The target is a BON domain-containing protein from Nocardioidaceae.

Target sequence: MNEQLARDLERDIASDPRTNELGIRLQVRGERLVVSGEVASEERRATVLEVVREHDTGLEIVDHIMLSAEPGPGGPDHEQIDPPQRS

Starting antibody Fv, with VH and VL each numbered sequentially: VH: QVQLVQSGAEVKKPGASVKVSCKASGYTPTYLATHWVRQAPGQGLEWMGRIAANVSVAKYAPRLQDRVTMTRDTSTSTVYMELSSLRSEDTAVYYCARGDYGFALGYWGQGTTVTVSS VL: DVVMTQSPLSLPVTLGQPASISCKSSQSLVDSLGKIYLHWFQQRPGQSPRRLIYKASNRDSGVPDRFSGSGSGTDFTLKISRVEAEDVGVYYCMQSEQVPYTFGQGTRLEIK

Computed backbone of the complex, before any changes:
């Protein structure tokens, strides 16, 4: 049940255009829904948590999302602002 | 295409308990919470609480938390709401409701009338 | 608890004329991303409630475009551009920002 719930929710979240490019993992632990993965910014972290909240599980959402390190402007491998980090 | 089907009307005496069931017909995501809302005759809507999809975890309105219990039978995909120590002011129509993807209370059951009378 | 206050509580309207219902909350219903947790429901006589508008301004599927919602913060409005006979019923706002979820008192719309 908990494993299937997490997989079903991950599938639906992966279909959401706001989060479909992010490697977000969900785990049900007792009364908690633990959200993990890496995102490039606080804004993206907040977006992931909002999308999870919108799926109305009734569980307490626990934020274990990490911010990725990103090269500054003008670094050795300069990249676009807010690049995808990994899925 | 999702319907929430509730158990039938009940007549109870003060001090008794009532247990109302709610079952989704058709496909629903396994992770959705189920909410309960009641409406006394001629009155507005009162949210009673919700139960999480996968565990018997519920949050209740503080006004009712001493008397309300929500449970889930995962083998039948059925949610139950039990209200104990019934009083005449508990006479109401009791609705279950679920959200669709991202919103609470998008689907409503047909309602279950509970009458508490001596 | 977040208190939801509707006005008017009774709204007689002539067929074909506009109607407007106000809902005010005791606390902001807007999260840090600007999302609004205010919803509108219609209850026709003898029926279960039906969600019309979610997140202040989004119409549910099958809801006529004469219904619209607006507002932010603590002040919200439901409008019906041209009232039809089928619109008779009671309208409720509800907040889902905080548990317990709370409804306004309801606005009874009637054809005069």
């Amino acid at each position: 049940m908990n494993e299937q719930l997490a997989r079903d929710l991950e599938r639906d979240i992966a279909s959401d255009p706001r989060t479909n490019e992010l490697g977000i993992r969900l785990q049900v632990r007792g009364e908690r829904l633990v959200v993990s993965g890496e995102v490039a910014s606080e804004e993206r972290r907040a977006t992931v948590l909002e999308v999870v909240r919108e799926h109305d599980t009734g569980l307490e959402i626990v934020d274990h999302i990490m911010l990725s390190a990103e090269p500054g402007p003008g670094g050795p491998d300069h990249e676009q602002i807010d690049p995808p980090q990994r899925s | 295409q999702v319907q929430l089907v509730q158990s039938g009307a009940e007549v109870k005496k003060p001090g008794a308990s009532v247990k109302v069931s709610c079952k989704a017909s058709g496909y629903t995501p396994t992770y959705l919470a189920t909410h309960w809302v009641r409406q006394a005759p001629g009155q507005g809507l009162e949210w009673m609480g919700r139960i999480a999809a996968n565990v018997s975890v519920a949050k209740y309105a503080p006004r009712l938390q001493d008397r309300v219990t929500m449970t889930r039978d995962t083998s039948t995909s059925t949610v139950y709401m039990e209200l104990s120590s019934l009083r005449s002011e508990d006479t109401a129509v009791y609705y279950c409701a679920r959200g669709d993807y991202g919103f609470a209370l998008g689907y409503w059951g047909q309602g279950t009338t509970v009458t508490v009378s001596s | 608890d977040v208190v939801m206050t509707q006005s008017p509580l009774s709204l007689p309207v002539t067929l074909g004329q506009p109607a407007s219902i106000s809902c005010k909350s005791s606390q902001s219903l807007v999260d840090s991303l600007g999302k609004i947790y205010l919803h509108w429901f219609q209850q026709r006589p003898g029926q279960s409630p039906r969600r019309l508008i979610y997140k202040a301004s989004n119409r549910d599927s099958g809801v006529p475009d004469r219904f619209s919602g607006s507002g932010s913060g603590t002040d919200f409005t439901l409008k019906i551009s041209r009232v039809e006979a089928e619109d008779v019923g009671v309208y409720y706002c509800m907040q889902s920002e905080q548990v317990p979820y709370t409804f306004g008192q309801g606005t009874r719309l009637e054809i005069k």

All structures here are computed, and each effect on binding reflects a prediction model's assessment of the interface, not a measurement.

## Trial 1: VH Y31H/A104Y and VL L33I

This combination ranks worse than the start, which remains the incumbent. VH Tyr31 in CDR-H1 lies against target Leu5, Asp8, Leu9, Asp12, His55 and Thr57 and hydrogen-bonds to Asp12. VH Ala104 grazes target Asp56, while VL Leu33 rests on target Ala46 and Glu50. Histidine may cover the tyrosine's patch poorly, but the variant has no reliable pose and no single replacement can be blamed.

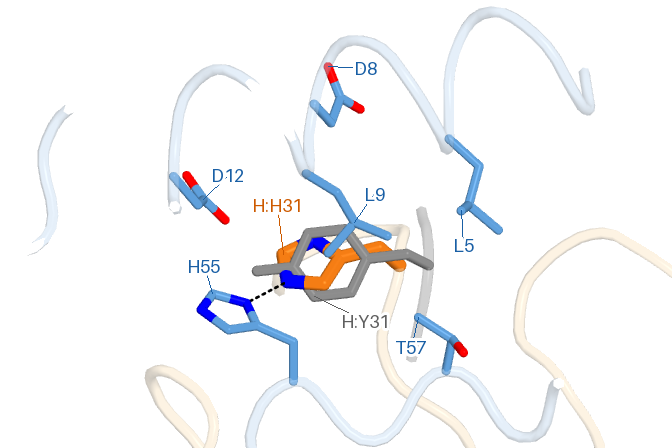
VH Y31H, old side chain gray and new orange, with target residues including Leu5, Leu9, Asp12 and His55 in blue. These views use one predicted model apiece and draw its polar contacts as dashes; only those that persist from model to model count as bonds in the text.

## Trial 2: VH A104K

Predicted binding is essentially unchanged, and the incumbent stays. In CDR-H3, lysine packs against target Asp56, which alanine hardly reaches, and VH Val57 picks up target Leu59. A positive charge looks suitable beside an aspartate, but no salt bridge forms.

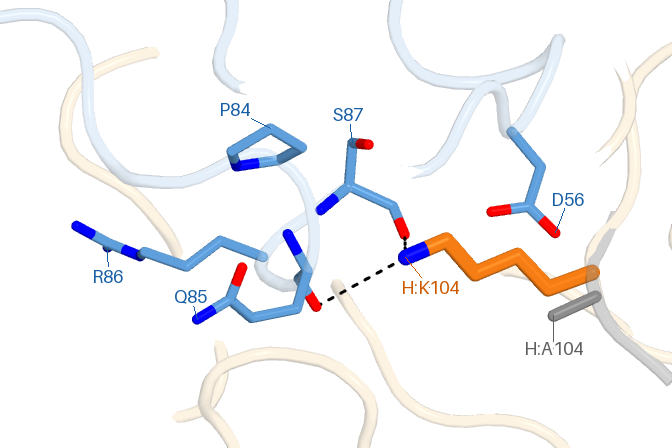
VH A104K with target Asp56 and Pro84 through Ser87.

## Trial 3: VH Y31S/Y101T/G102L

The modelled interface deteriorates, so the set is dropped. In the incumbent, VH Tyr101 of CDR-H3 joins VH Tyr31 on target Asp12 and His55, and VH Gly102 makes a backbone hydrogen bond with target Glu54. Removing two rings plausibly costs packing, and leucine could crowd that backbone contact. Neither idea can be checked, because the variant's placement is uncertain.

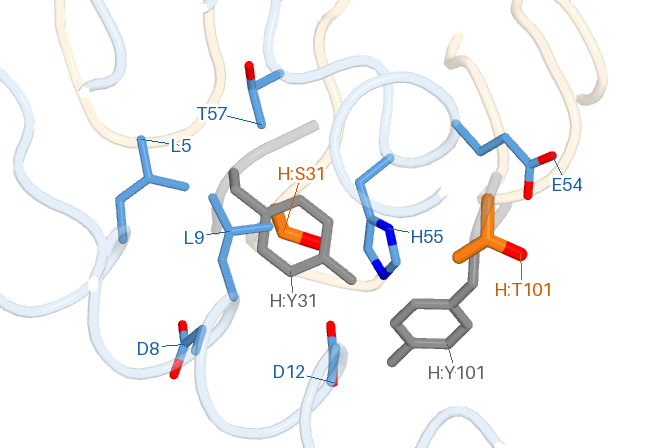
VH Y31S/Y101T with target Leu5, Asp8, Leu9, Asp12, Glu54, His55 and Thr57.

## Trial 4: VH Y31N/A53H/N54D

The result is a large predicted loss, and the incumbent stands. Besides losing the VH Tyr31 ring, this variant alters CDR-H2, where VH Ala53 skims target Leu5 and Thr57, and VH Asn54 touches Leu5 and hydrogen-bonds to target Asn2. Extra bulk and charge may suit the area around that leucine poorly, though there is no dependable pose to show it.

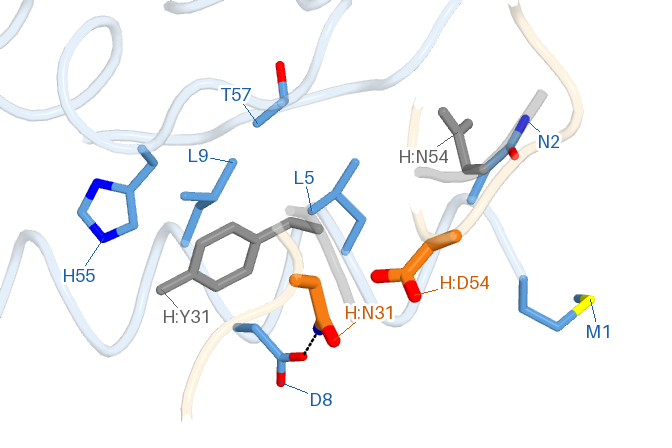
VH Y31N/N54D with target residues including Met1, Asn2, Leu5 and Leu9.

## Trial 5: VL S32D

This variant ranks about level with the incumbent and is not kept. Neither serine nor aspartate makes a steady target contact from this CDR-L1 position, so the new charge has no apparent partner.

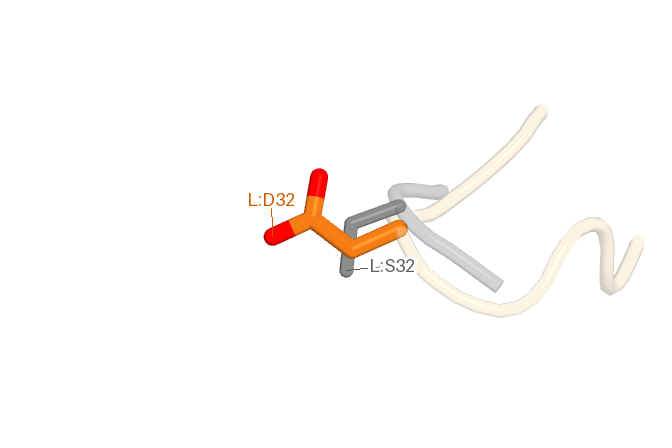
VL S32D, with no target residue near enough to draw.

## Trial 6: VH Y101R

The modelled interaction gets stronger, making this the new incumbent. Tyrosine's packing on target Asp12 and His55 gives way to a glancing arginine contact with target Glu54, while nearby VH Phe103 settles against Glu54. A positive side chain may suit this acidic neighbourhood, but it forms no salt bridge here, so the benefit could be indirect.

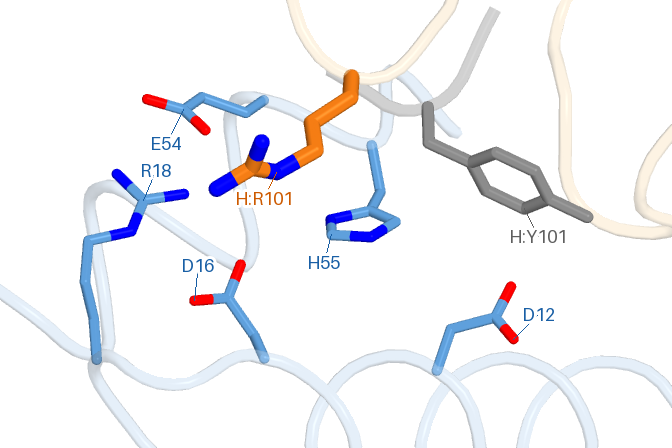
VH Y101R with target Asp12, Asp16, Arg18, Glu54 and His55.

## Trial 7: VH V55G

This replacement brings a predicted gain and is carried forward. Neither residue holds a target contact from this CDR-H2 position, but neighbouring VH Ser56 gains a hydrogen bond to the backbone of target Gly30. Glycine allows backbone angles that valine disfavours, which may let the loop turn toward the target.

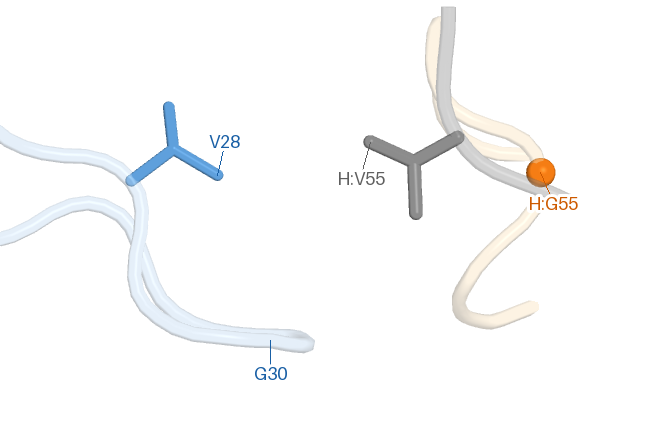
VH V55G with target Val28 and Gly30.

## Trial 8: VH A104K and VL S32D/V99I

The modelled interface holds about steady, and the incumbent stays. None of the three original residues has a steady contact. VH Lys104 now forms a salt bridge with target Asp56 and VL Ile99 touches target Ser87, while VL Asp32 stays unpaired. VL Asp31 gains a salt bridge with target Arg86, but VL Glu97 loses its own with target Arg53, so the changes may offset each other.

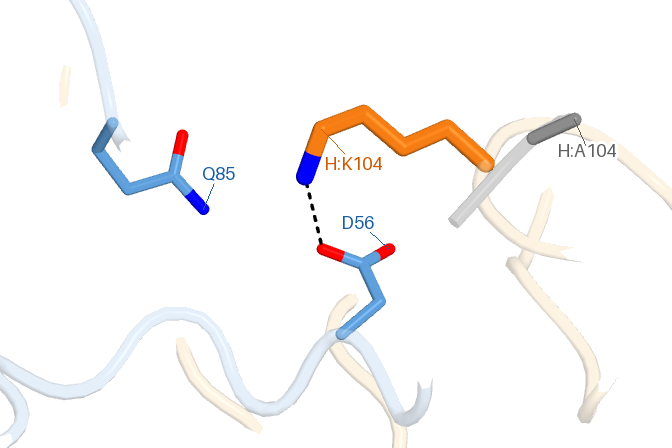
VH A104K with target Asp56 and Gln85.

## Trial 9: VH A104K

Alone on the current incumbent, lysine gives no clear predicted gain or loss and is set aside. Unlike alanine, it packs against target Asp56 and pairs with its charge. The bridge from VL Glu97 to target Arg53 disappears again, suggesting that one ion pair is traded for another.

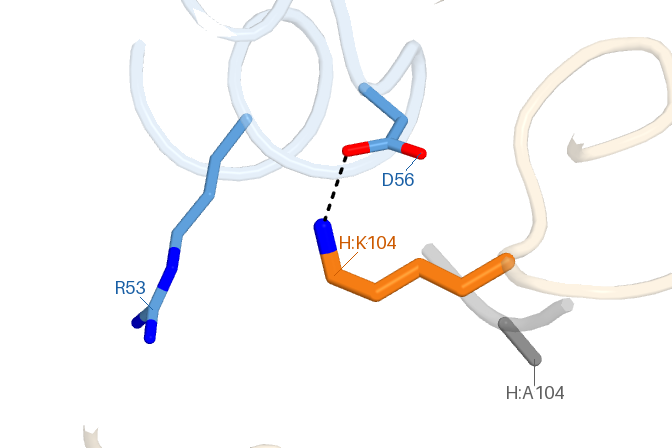
VH A104K with target Arg53 and Asp56.

## Trial 10: VL S32D

Predicted binding again stays about the same, and the replacement is not adopted. Even with VH Arg101 and Gly55 in place, aspartate engages the target no more than serine does.

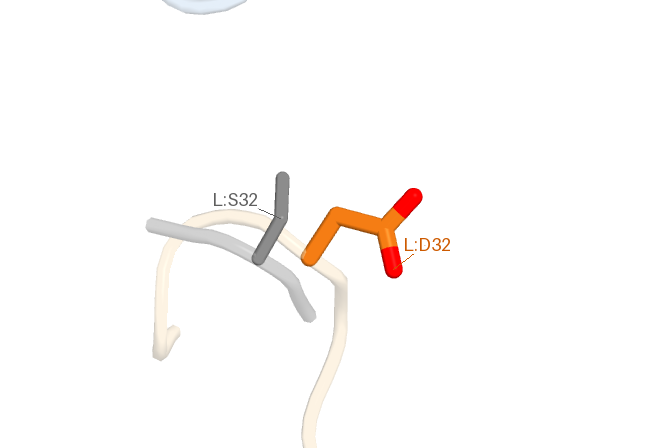
VL S32D, with no target residue within drawing range.

## Trial 11: VH Y31W

Tryptophan ranks alongside tyrosine, which stays in the incumbent. It covers the same target residues, exchanging the hydrogen bond to target Asp12 for one to the backbone of target His55. This suggests that the patch accepts either large aromatic ring, each bringing a hydrogen-bond donor.

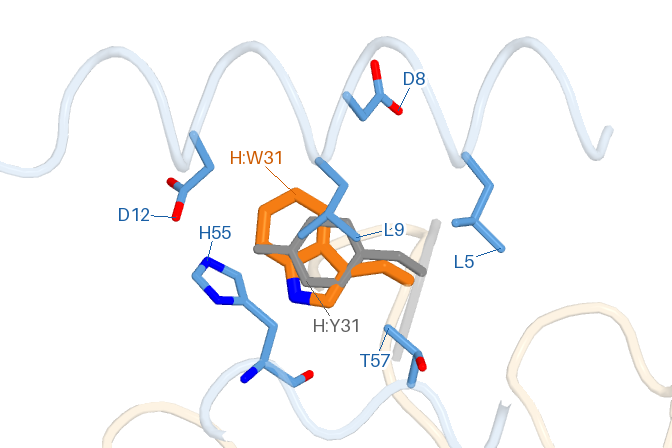
VH Y31W with target Leu5, Asp8, Leu9, Asp12, His55 and Thr57.

## Trial 12: VL V99I

The modelled interaction is little changed, so valine remains. Neither side chain keeps contact with the target from this CDR-L3 position, and the contact with target Ser87 from trial 8 does not recur.

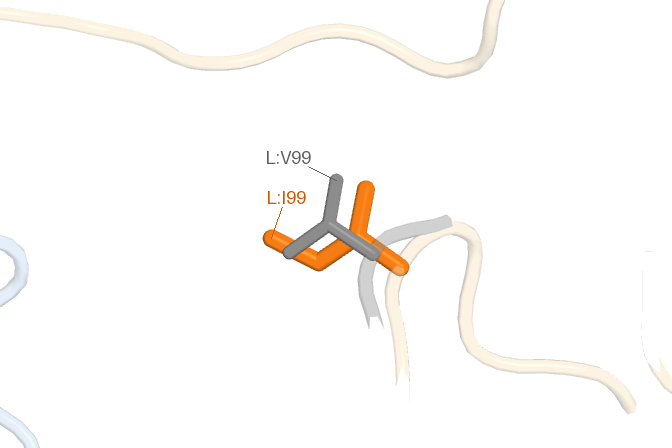
VL V99I, with no target residue close enough to show.

## Trial 13: VL Y101R

There is no appreciable change in rank, and the incumbent is retained. VL Tyr101 in CDR-L3 only brushes target Asp56, and arginine finds no steady partner despite its complementary charge. VL Glu97 loses its salt bridge with target Arg53 at no evident cost, so that pair may be dispensable.

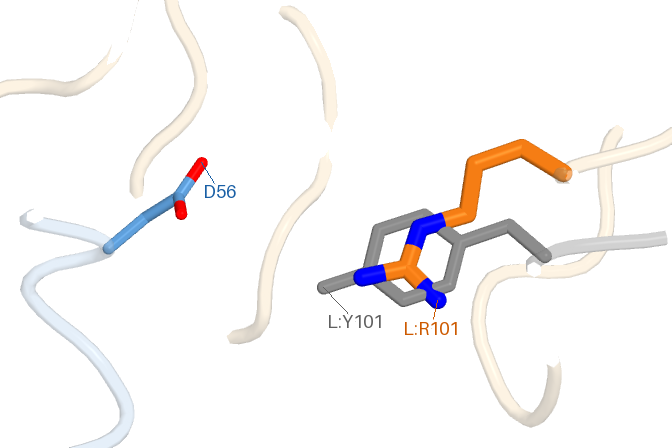
VL Y101R with target Asp56.

## Trial 14: VH L32K/A33N and VL L33M

Predicted binding is much weaker, and the set is discarded. VH Lys32 hydrogen-bonds to the backbone of target His55, where leucine made only light contact. VH Asn33 keeps alanine's backbone bond with target Asp56, adds another hydrogen bond to it and extends onto target Thr57 and Gly58. VH Tyr31 and Thr74 also gain contacts.

On the other side, VL Leu33 had packed against target Ala46, Thr47 and Glu50, whereas methionine scarcely reaches Ala46, and the VL Glu97 salt bridge is lost. Lost helix packing or the cost of burying polar groups could be responsible, but the contacts alone do not explain so large a drop.

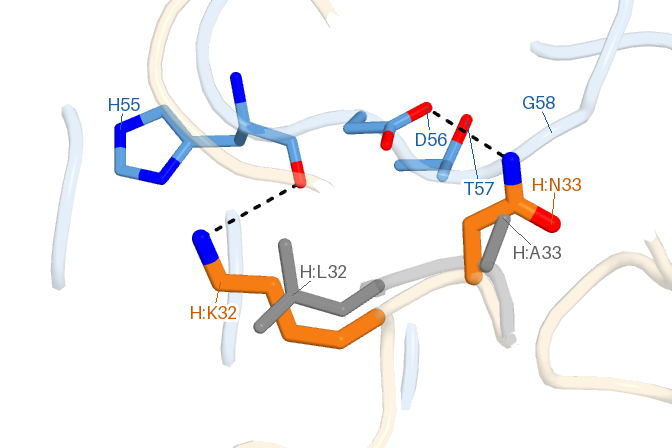
VH L32K/A33N, with the old binder laid onto the new pose, beside target His55, Asp56, Thr57 and Gly58.

## Trial 15: VH R101Y

Restoring tyrosine leaves the modelled interaction about as strong, and arginine stays. Both residues merely graze target Glu54, and tyrosine does not recover its earlier packing. The advantage of arginine in trial 6 therefore seems to depend on the background, which now includes VH Gly55.

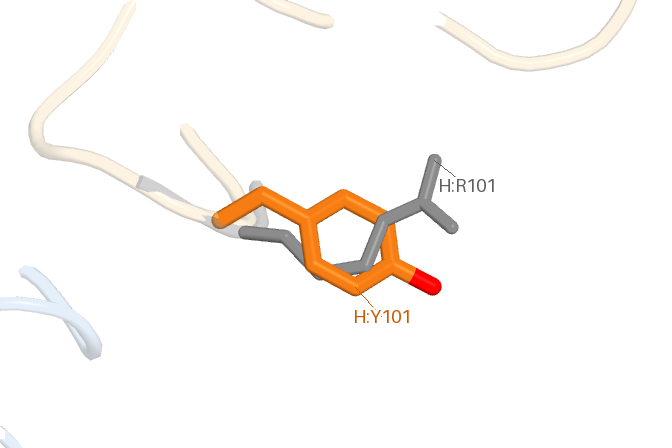
VH R101Y, with no target residue near enough to appear.

## Trial 16: VH A104K and VL S32D/Y37Q

The modelled interface improves, and all three replacements enter the incumbent. VH Lys104 adds packing on target Asp56. In CDR-L1, VL Tyr37 had rested against target Arg53, and glutamine gives up that contact. Arg53 now forms a salt bridge with VL Asp32 instead of VL Glu97 and packs against VL Leu33. VH Thr30 also gains packing on target Asp8.

The lysine and aspartate were each neutral alone, so removing the tyrosine ring may free target Arg53 to meet the new acid. VL Y37Q is not tested alone, however, and the gain belongs to the combination.

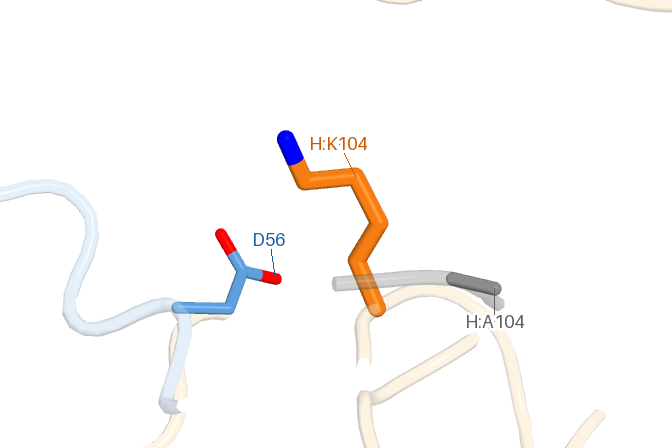
VH A104K with target Asp56.

## Trial 17: VH V57T

This variant ranks about the same and is not taken up. Valine and threonine have similar branched shapes, and both lie against target Glu31 from CDR-H2. The hydroxyl adds no hydrogen bond to the target, and new packing of VH Ala33 on target Thr57 makes no evident difference.

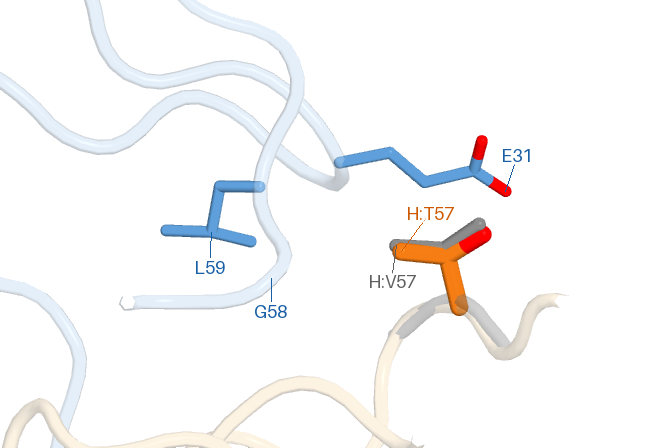
VH V57T with target Glu31, Gly58 and Leu59.

## The resulting design and what the predictions favor

The best design comes from trial 16. It carries VH V55G/Y101R/A104K and VL S32D/Y37Q, ranks far better than the start and has a confidently predicted interface.

Final sequence: VH: QVQLVQSGAEVKKPGASVKVSCKASGYTPTYLATHWVRQAPGQGLEWMGRIAANGSVAKYAPRLQDRVTMTRDTSTSTVYMELSSLRSEDTAVYYCARGDRGFKLGYWGQGTTVTVSS VL: DVVMTQSPLSLPVTLGQPASISCKSSQSLVDDLGKIQLHWFQQRPGQSPRRLIYKASNRDSGVPDRFSGSGSGTDFTLKISRVEAEDVGVYYCMQSEQVPYTFGQGTRLEIK

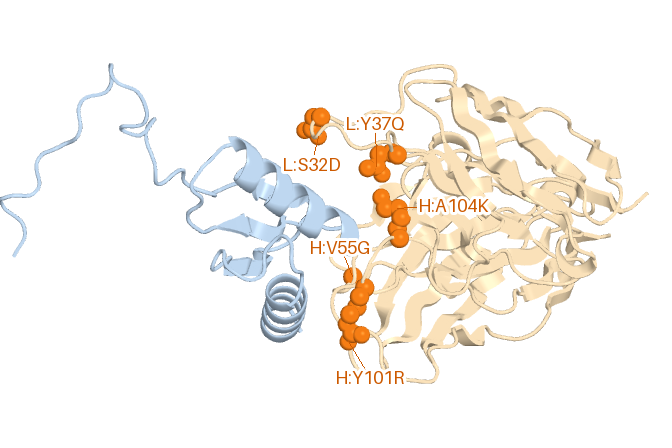
The final complex, with the target pale blue, the binder pale orange and side chains that differ from the start as orange spheres.

The predictions favor a large aromatic, tyrosine or tryptophan, at VH 31, covering the patch around target Leu5, Leu9 and His55. Small residues sit against the adjoining target loop, where VH Ala33 and Ala53 make backbone hydrogen bonds with target Asp56 and Thr57, respectively. Polar side chains surround them: VH Thr30 bonds to target Asp8, VH His35 to target Asp56 and VH Asn54 to target Asn2. Glycine is preferred to valine at VH 55, probably for loop shape.

Charges are favored where they can reach a partner. In the final model, VH Arg101 pairs with target Asp12, although tyrosine did about as well in trial 15. VL Lys35 meets target Glu50, and VL Lys55 meets both Glu50 and Glu54. Target Arg53 is matched by VL Asp31 and Asp32, with glutamine at VL 37 and the hydrophobic VL Leu33 lying along the same target helix.

The predictions disfavor combinations that shrink VH Tyr31, enlarge the small residues making backbone bonds (VH Ala33, Ala53 and Gly102) or replace VL Leu33, though none of these effects is isolated. Adding a charge without a partner, or simply swapping one salt bridge for another, brings no predicted gain by itself.